Editing a nanobody against a bacterial monooxygenase

A glutamine on one of the target's helices sits amid hydrogen bonds from the starting nanobody, with hydrophobic side chains and a strand nearby. The target is the antibiotic biosynthesis monooxygenase of Lautropia dentalis, possibly just one domain of it.

Target sequence: MENPALAGDRTMAPGHGRYHNAFFPPPHSGASMSKPVHLFVTLQAKPGQMEALQQAIAGLVAGSRQEAGCVSYNAAYADDGITAYIVEHWKDQAAVDFHNKTPHFIEGVKKLQEHSSNLQIHNVHWLD

Starting nanobody: EVQLVESGGGLVQAGGSLRLSCVASGITVSGRLMAWYRQPPGNERDWVATIIDGGTSYADSVKGRFTVSRDNAKNTLYLQMNSLEPEDTATYYCWDFRQNIWGQGTLVTVSS

Predicted structure:
């Protein structure tokens, strides 16, 4: 009970460039075309510099949220009074590359580096 | 695999100069945000200098004495350190922002 082989009949259908349907849902991009980027940043303020660090983070939050490629950009402070976190969600790597060239990123990163003692940045993948 | 390898550290008298190198593999240094950090003995890492496509920046303690640069053809980041002081004694690290990767460091000792 096996299907007959479709032997020898390679019918070349006329080429039809069909580019549309009457209704076309949003594209289902493969994972290899673009991927969201999630960044998890941890930092600790240098002694006496938490206010300056918070001001730098606030500038980054405000500027970054205006970018078309920014899905979300949130900051949090730990109960120890010196630790801060930034949680970033970008549409794709191109969005991050654009972000890295903005004035608020350039100025903001300089201030983060200046006022913190332990800056770490991780690409992360969220659990479901 | 991305790797950063620092070299050029050593012992130098105060007032002297050194040039540190960071050779990259697995990435192209051109256009990337990269930085030098240093860790003095018994202390945390501290920022020294950053280079990005739009320019350079420096910690106040090294401004005017240190210069960060890169040679895209050699895929190498440099730190030129002039007028060295004993307070500059540290292990110096190269860092790539995008990959969040560090080199293994090169030790600079500045004697008085």
């Amino acid at each position: 009970m096996e299907n007959p082989a479709l032997a020898g009949d390679r019918t070349m259908a006329p080429g039809h460039g069909r580019y549309h349907n009457a209704f076309f849902p949003p594209p289902h991009s493969g994972a290899s075309m673009s991927k969201p980027v999630h960044l998890f940043v941890t930092l600790q303020a240098k002694p006496g510099q938490m206010e300056a660090l918070q001001q730098a983070i606030a500038g980054l939050v405000a500027g970054s949220r205006q970018e078309a490629g920014c899905v979300s950009y949130n900051a949090a402070y730990a109960d120890d009074g010196i630790t801060a976190y930034i949680v970033e969600h970008w549409k794709d790597q191109a969005a991050v590359d654009f972000h890295n060239k903005t004035p608020h990123f350039i100025e903001g990163v300089k201030k983060l580096q200046e006022h913190s003692s332990n800056l770490q940045i991780h690409n992360v993948h969220w659990l479901d | 695999e991305v790797q950063l390898v620092e070299s050029g550290g050593g012992l130098v008298q105060a007032g002297g100069s050194l040039r540190l190198s960071c050779v990259a593999s697995g990435i192209t240094v051109s256009g990337r945000l990269m930085a030098w950090y240093r860790q003095p003995p018994g202390n945390e890492r501290d920022w020294v200098a950053t280079i990005i496509d739009g320019g350079t920046s420096y910690a106040d303690s090294v401004k005017g004495r240190f210069t960060v640069s890169r040679d895209n053809a050699k895929n190498t980041l440099y730190l030129q350190m002039n007028s060295l002081e004993p307070e500059d004694t540290a292990t110096y690290y190269c860092w790539d922002f995008r990959q969040n990767i560090w080199g293994q460091g090169t030790l600079v000792t500045v004697s008085s």

The structures are computed, as is every verdict on whether an edit strengthens, weakens or maintains binding; nothing is measured. Numbering runs sequentially along each chain, with no antibody scheme.

That glutamine is the target's Q113, and its partners are the binder's Y37, W47 and T50. On the same helix, the target's F105 lies against the binder's L33 and F97, I106 against I52, and K110 against S57. The binder's CDR3 loop covers the target's I121, on the strand. Each mutant is built on, and compared with, the best design so far, called the reference, which is initially the starting nanobody.

The first edit is D53H, in the binder's CDR2, where the aspartate has no lasting contact with the target. The mutant scores below the reference. It has no reliable pose, so contacts cannot explain the drop.

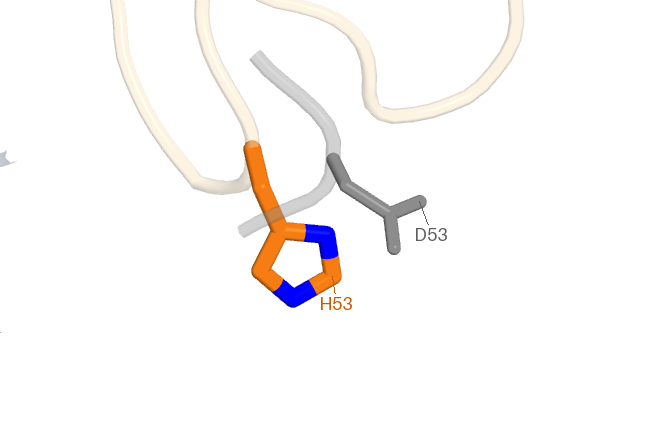
D53H with no target residue near enough to draw; close-ups show the old side chain in gray, the new in orange and target residues in blue. Dashes in these pictures mark polar contacts in a single prediction; the discussion ignores those that don't recur across predictions.

T50I replaces the CDR2 threonine that hydrogen-bonds to the target's Q113. This is predicted to be very harmful, and the model cannot place the binder with confidence. Isoleucine is bulkier and lacks a hydroxyl, so it probably crowds the glutamine without satisfying its amide.

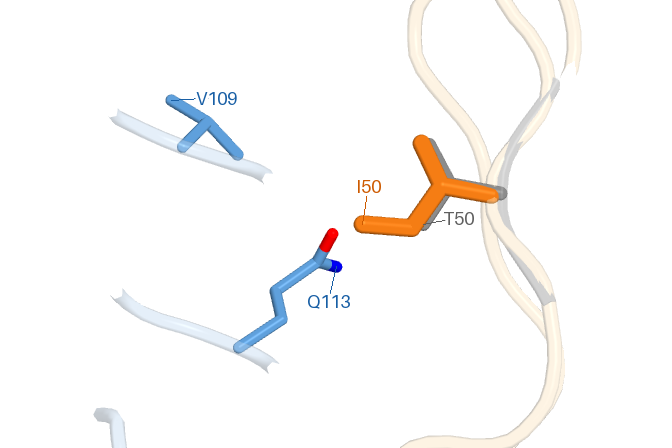
T50I laid onto the reference pose, with target V109 and Q113.

In CDR3, N100Y changes an asparagine that rests on the target's I121 and hydrogen-bonds to its backbone. The mutant scores far below the reference, with no dependable pose. A large ring may fit poorly where a compact amide meets the strand.

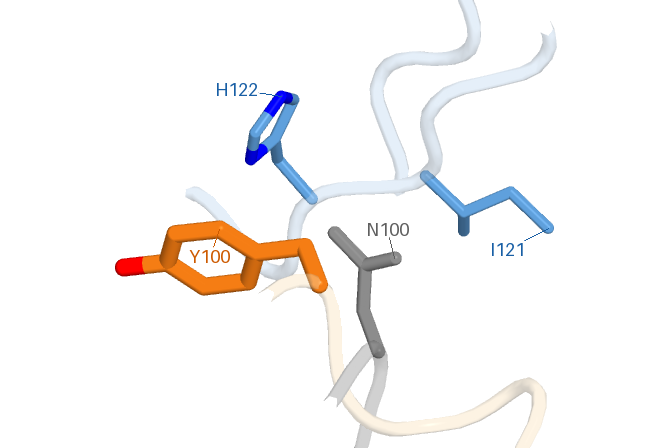
N100Y laid onto the reference pose, with target I121 and H122.

N100F puts phenylalanine in place of the same asparagine beside the target's I121. It too is predicted to be very harmful and leaves the pose uncertain. Tyrosine's hydroxyl is therefore unlikely to be the problem; the ring, or the loss of the amide, is a better suspect.

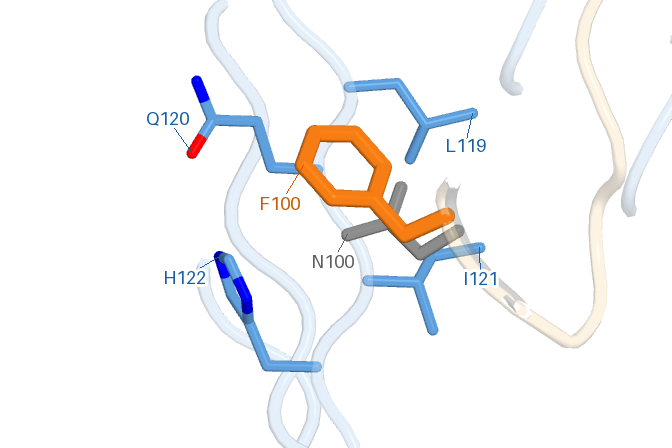
N100F laid onto the reference pose, with target L119, Q120, I121 and H122.

W95L shrinks a CDR3 tryptophan that lies against the target's I121. The edit is predicted to be harmless, scoring about level with the reference, and is not kept. Leucine makes no steady contact and the binder shifts: its F97 reaches the target's L119, while its Y37 and N100 lose their hydrogen bonds to Q113 and I121. The new packing may offset those losses.

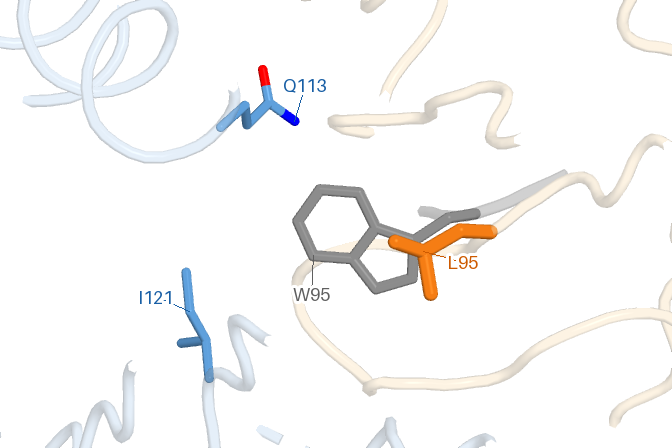
W95L with target Q113 and I121.

S57E+R98G+N100F alters both CDR2 and CDR3. In the reference, the binder's S57 touches the target's K110, R98 lies against Q93 and forms a salt bridge with D97, and N100 bonds to the I121 backbone. The combination scores far below the reference and yields no trustworthy pose. N100F alone does similar damage, so little can be concluded about the other edits.

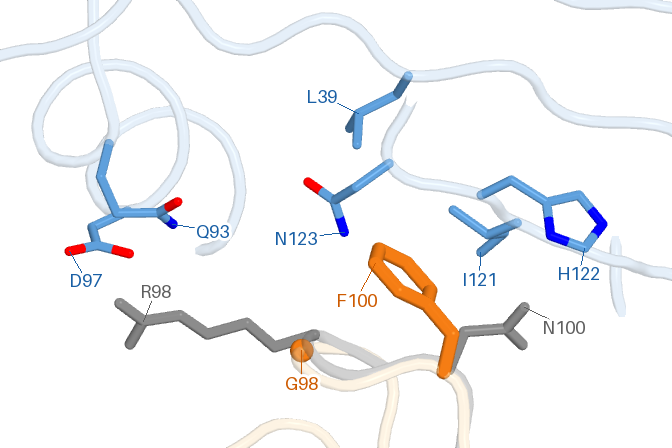
N100F and R98G laid onto the reference pose, with target L39, Q93, D97, I121, H122 and N123.

G55Q adds a side chain to a CDR2 glycine that has no regular contact with the target. The edit is predicted to be helpful, and this mutant becomes the reference. The glutamine just grazes the target's I106. It may extend the interface along the helix, though so light a touch hardly explains the gain.

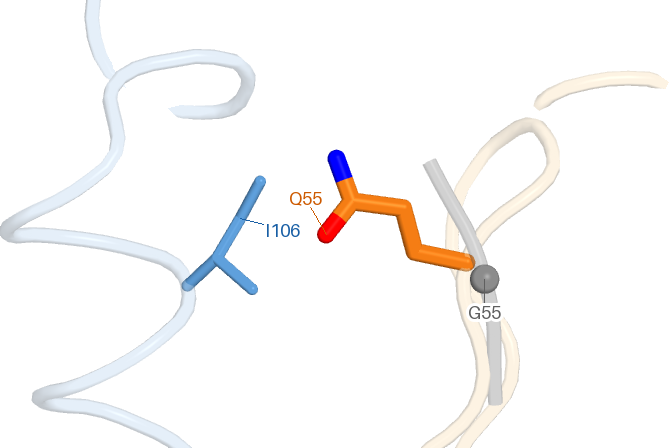
G55Q with target I106.

L33E+I52S+W95Y makes hydrophobic positions more polar. The binder's L33, in CDR1, touches the target's F105, its I52 now touches both F105 and I106, and its W95 touches I121. The prediction is very harmful, with no credible pose. Charge and hydroxyls are plausibly poor partners for this greasy surface, but no single edit can be blamed.

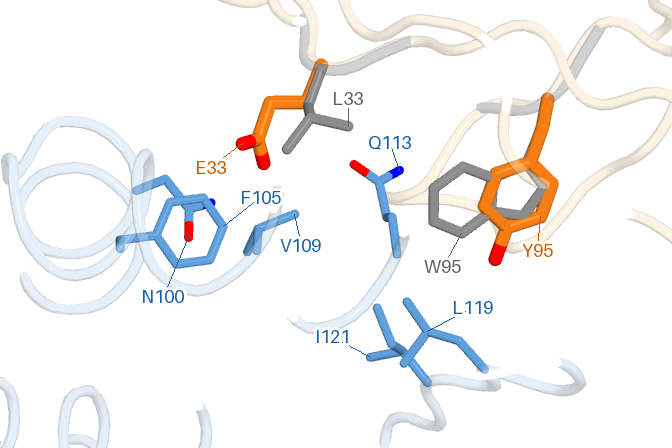
W95Y and L33E laid onto the reference pose, with target N100, F105, V109, Q113, L119 and I121.

W95F trades the tryptophan on the target's I121 for a smaller aromatic. It scores far below the reference. Phenylalanine finds no stable contact, the pose moves, and the binder's F97 comes away from the target's F105. Leucine also lost contact with I121, on the earlier reference, yet scored level, so the difference may lie in how the binder resettles around each side chain.

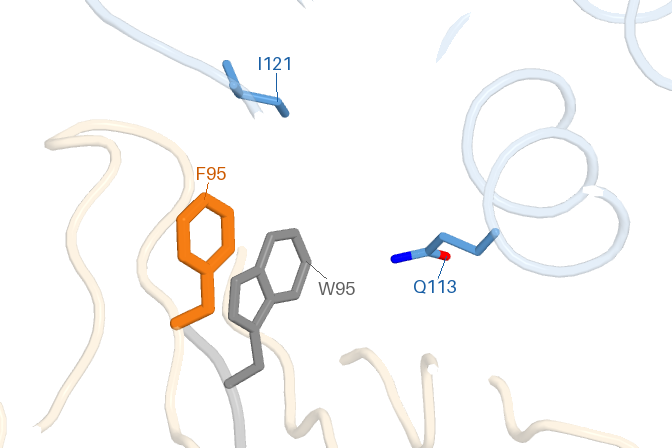
W95F with target Q113 and I121.

S57G removes the CDR2 side chain that lies against the target's K110. This is predicted to be harmful. Glycine only brushes the lysine, although the binder's T56 gains a backbone hydrogen bond to it. That bond apparently fails to make up for the lost packing or the added flexibility.

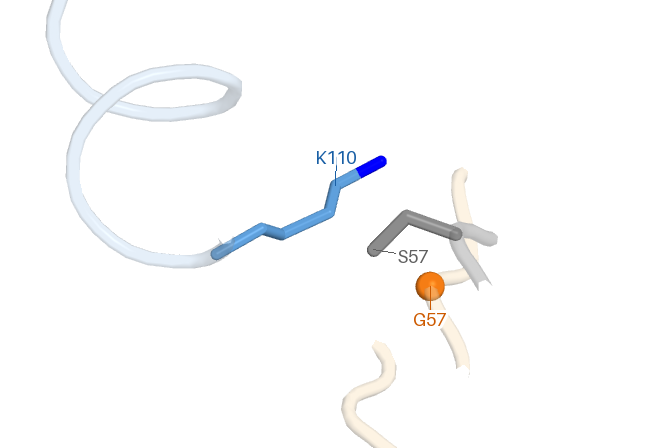
S57G with target K110.

T50V swaps the hydroxyl that bonds to the target's Q113 for a methyl group. The mutant falls far below the reference and has no reliable pose. Because valine is nearly the same shape as threonine, this points to the hydrogen bond itself, which isoleucine also lacks.

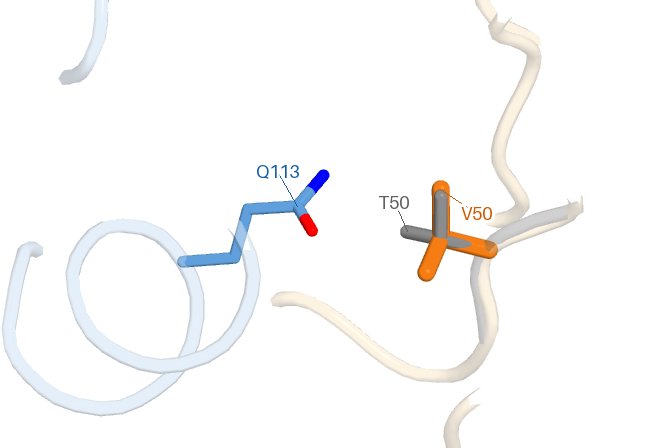
T50V laid onto the reference pose, with target Q113.

L33Y enlarges the CDR1 leucine that rests on the target's F105. It is predicted to be very harmful. Yet the tyrosine keeps F105, reaches V109 and Q113, and hydrogen-bonds to Q113. These contacts do not account for the result, and show that touching more of the target need not improve a design.

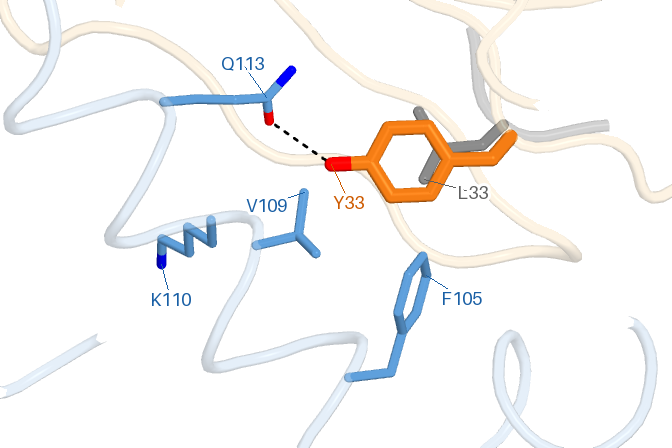
L33Y with target F105, V109, K110 and Q113.

In T50Q+Y58Q+N100L, the binder's T50 starts out bonded to the target's Q113, Y58 skims K110, and N100 bonds to the I121 backbone. The mutant scores far below the reference, and its placement is uncertain. Glutamine can hydrogen-bond but may be too long to stand in for threonine, and leucine has no amide. Either could matter, and the effect of Y58Q is unknown.

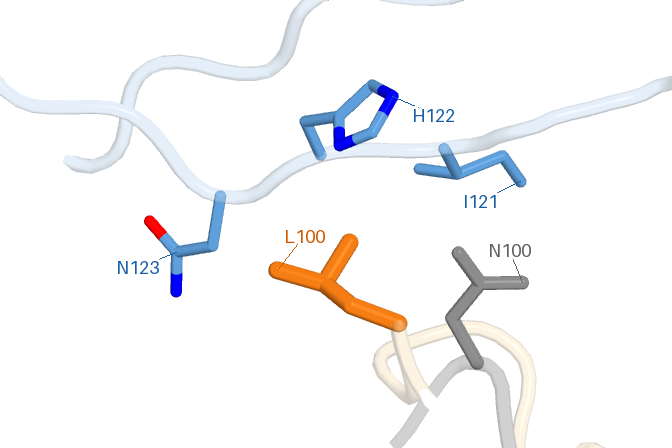
N100L with target I121, H122 and N123.

I52F+Q55G+N100F changes the binder's isoleucine on F105 and I106, its glutamine near I106, and its asparagine bonded to I121. Together the edits are predicted to be very harmful. The binder's F52 holds only I106, G55 has no steady partner, and F100 lies on Q120 and H122. Its F97 gains V109, while Y37 loses the bond to Q113. Undoing a helpful edit and repeating a harmful one may be explanation enough, leaving I52F unjudged.

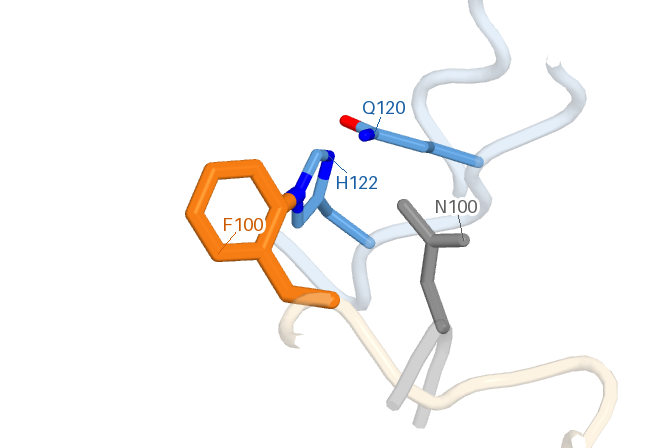
N100F with target Q120 and H122, the old binder laid onto the new pose.

I52V+F97L+R98Y trims two hydrophobic side chains and removes a charge. Beforehand, the binder's I52 touches the target's F105 and I106, F97 touches F105 and I121, and R98 pairs with the target's D97. The mutant scores above the reference and replaces it, with all three edits carried forward. In a shifted pose, the binder's Y98 lies against the target's I121 and N100 and hydrogen-bonds to the latter. L97 retains I121, V52 lightly touches the target's N100 and I106, and Q55 settles onto I106. Smaller side chains may let the tyrosine seat itself, offering both a ring and a hydroxyl, but the credit belongs to the set.

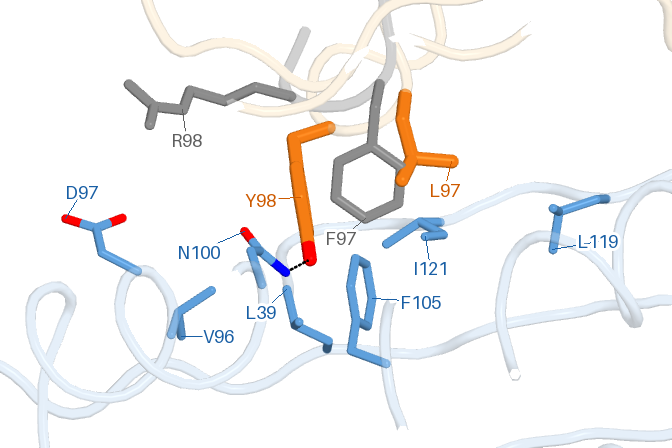
R98Y and F97L with target L39, V96, D97, N100, F105, L119 and I121.

L97V further shortens the CDR3 side chain on the target's I121. The edit is predicted to be helpful, giving a new reference. Valine keeps I121 as the pose shifts again; the binder's Y98 gains a backbone hydrogen bond with the target's N123, while the binder's N100 eases off Q120. The smaller residue probably lets CDR3 align better with the strand.

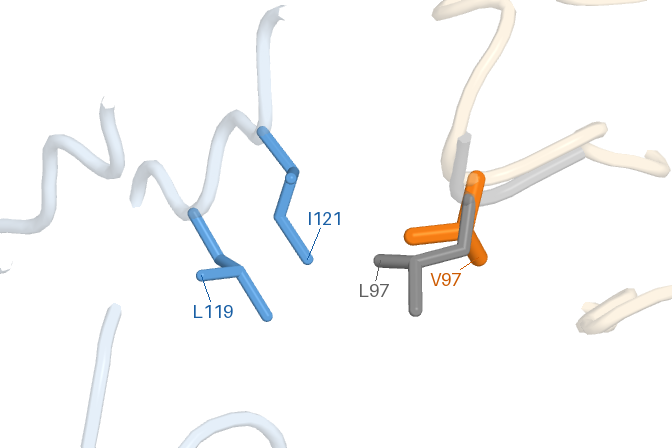
L97V with target L119 and I121.

D53H is tried on this reference, where the binder's aspartate now just reaches the target's K101. It scores far below. Histidine lies against the target's N100 and K101, and the binder's K63 comes close to the like-charged K110. Losing an acid near a lysine could hurt, but the edit was also harmful when the aspartate had no partner, so a role in shaping CDR2 is possible too.

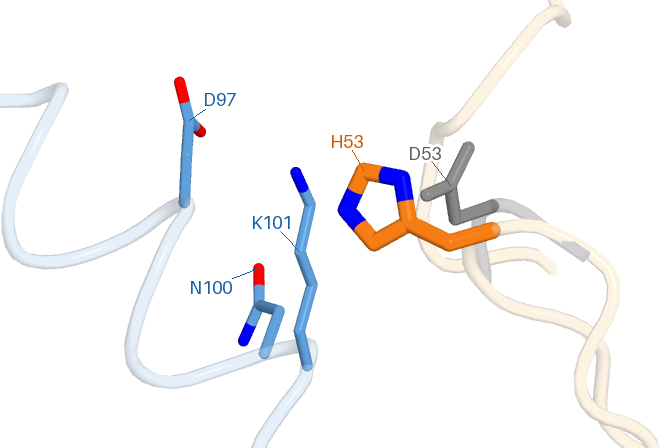
D53H with target D97, N100 and K101.

N100T replaces the binder's asparagine, by now only in faint contact with the target's Q120, I121 and H122. The edit is predicted to be very harmful. Threonine rests on H122 and the pose moves: the binder's L33 gains V109, but W47 leaves K110 and Y98 loses its backbone bond to N123. Since even a small polar substitute fares badly, asparagine may help position CDR3 beyond any direct bond it makes.

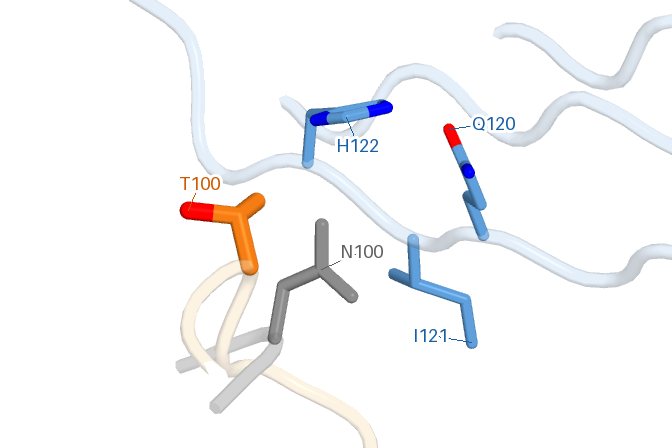
N100T with target Q120, I121 and H122.

The best design overall is the L97V mutant, which differs from the start by I52V+G55Q+F97V+R98Y. It scores far above the starting nanobody, and its predicted interface is confident.

Final nanobody: EVQLVESGGGLVQAGGSLRLSCVASGITVSGRLMAWYRQPPGNERDWVATIVDGQTSYADSVKGRFTVSRDNAKNTLYLQMNSLEPEDTATYYCWDVYQNIWGQGTLVTVSS

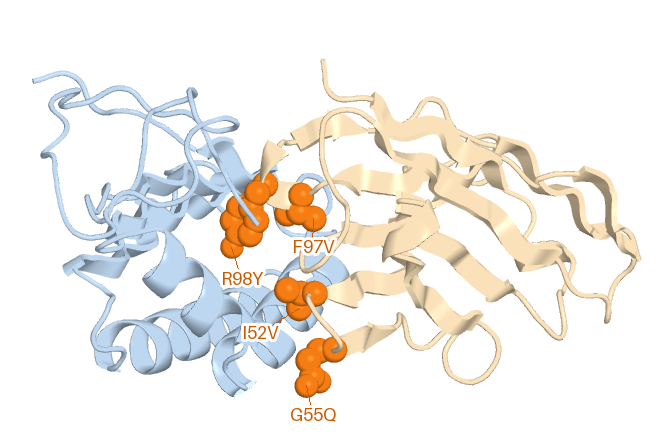
The final complex, with the target pale blue, the binder pale orange and side chains that differ from the start as orange spheres.

The predictions favor a binder that holds helix and strand together. On the helix, the target's Q113 wants hydrogen-bonding partners, supplied by the binder's W47 and the small hydroxyl of T50. Leucine at binder position 33 suits F105, glutamine at 55 covers I106, and serine at 57 does better than glycine against K110. The binder's D46 also keeps a salt bridge with the target's K46, though it was never varied.

At the strand, the predictions favor a compact hydrophobic valine at binder position 97 against I121, with W95 on L119 and Q120. Tyrosine at 98, introduced along with valine at 52, spans the target's L39, N100 and I121, and hydrogen-bonds to that N100 and, through the backbone, to N123. The binder's D53 and N100 are best retained despite their slight contacts. The changes to avoid are nonpolar residues at 50, glycine at 57, histidine at 53, tyrosine at 33, phenylalanine at 95, and aromatics or threonine at 100.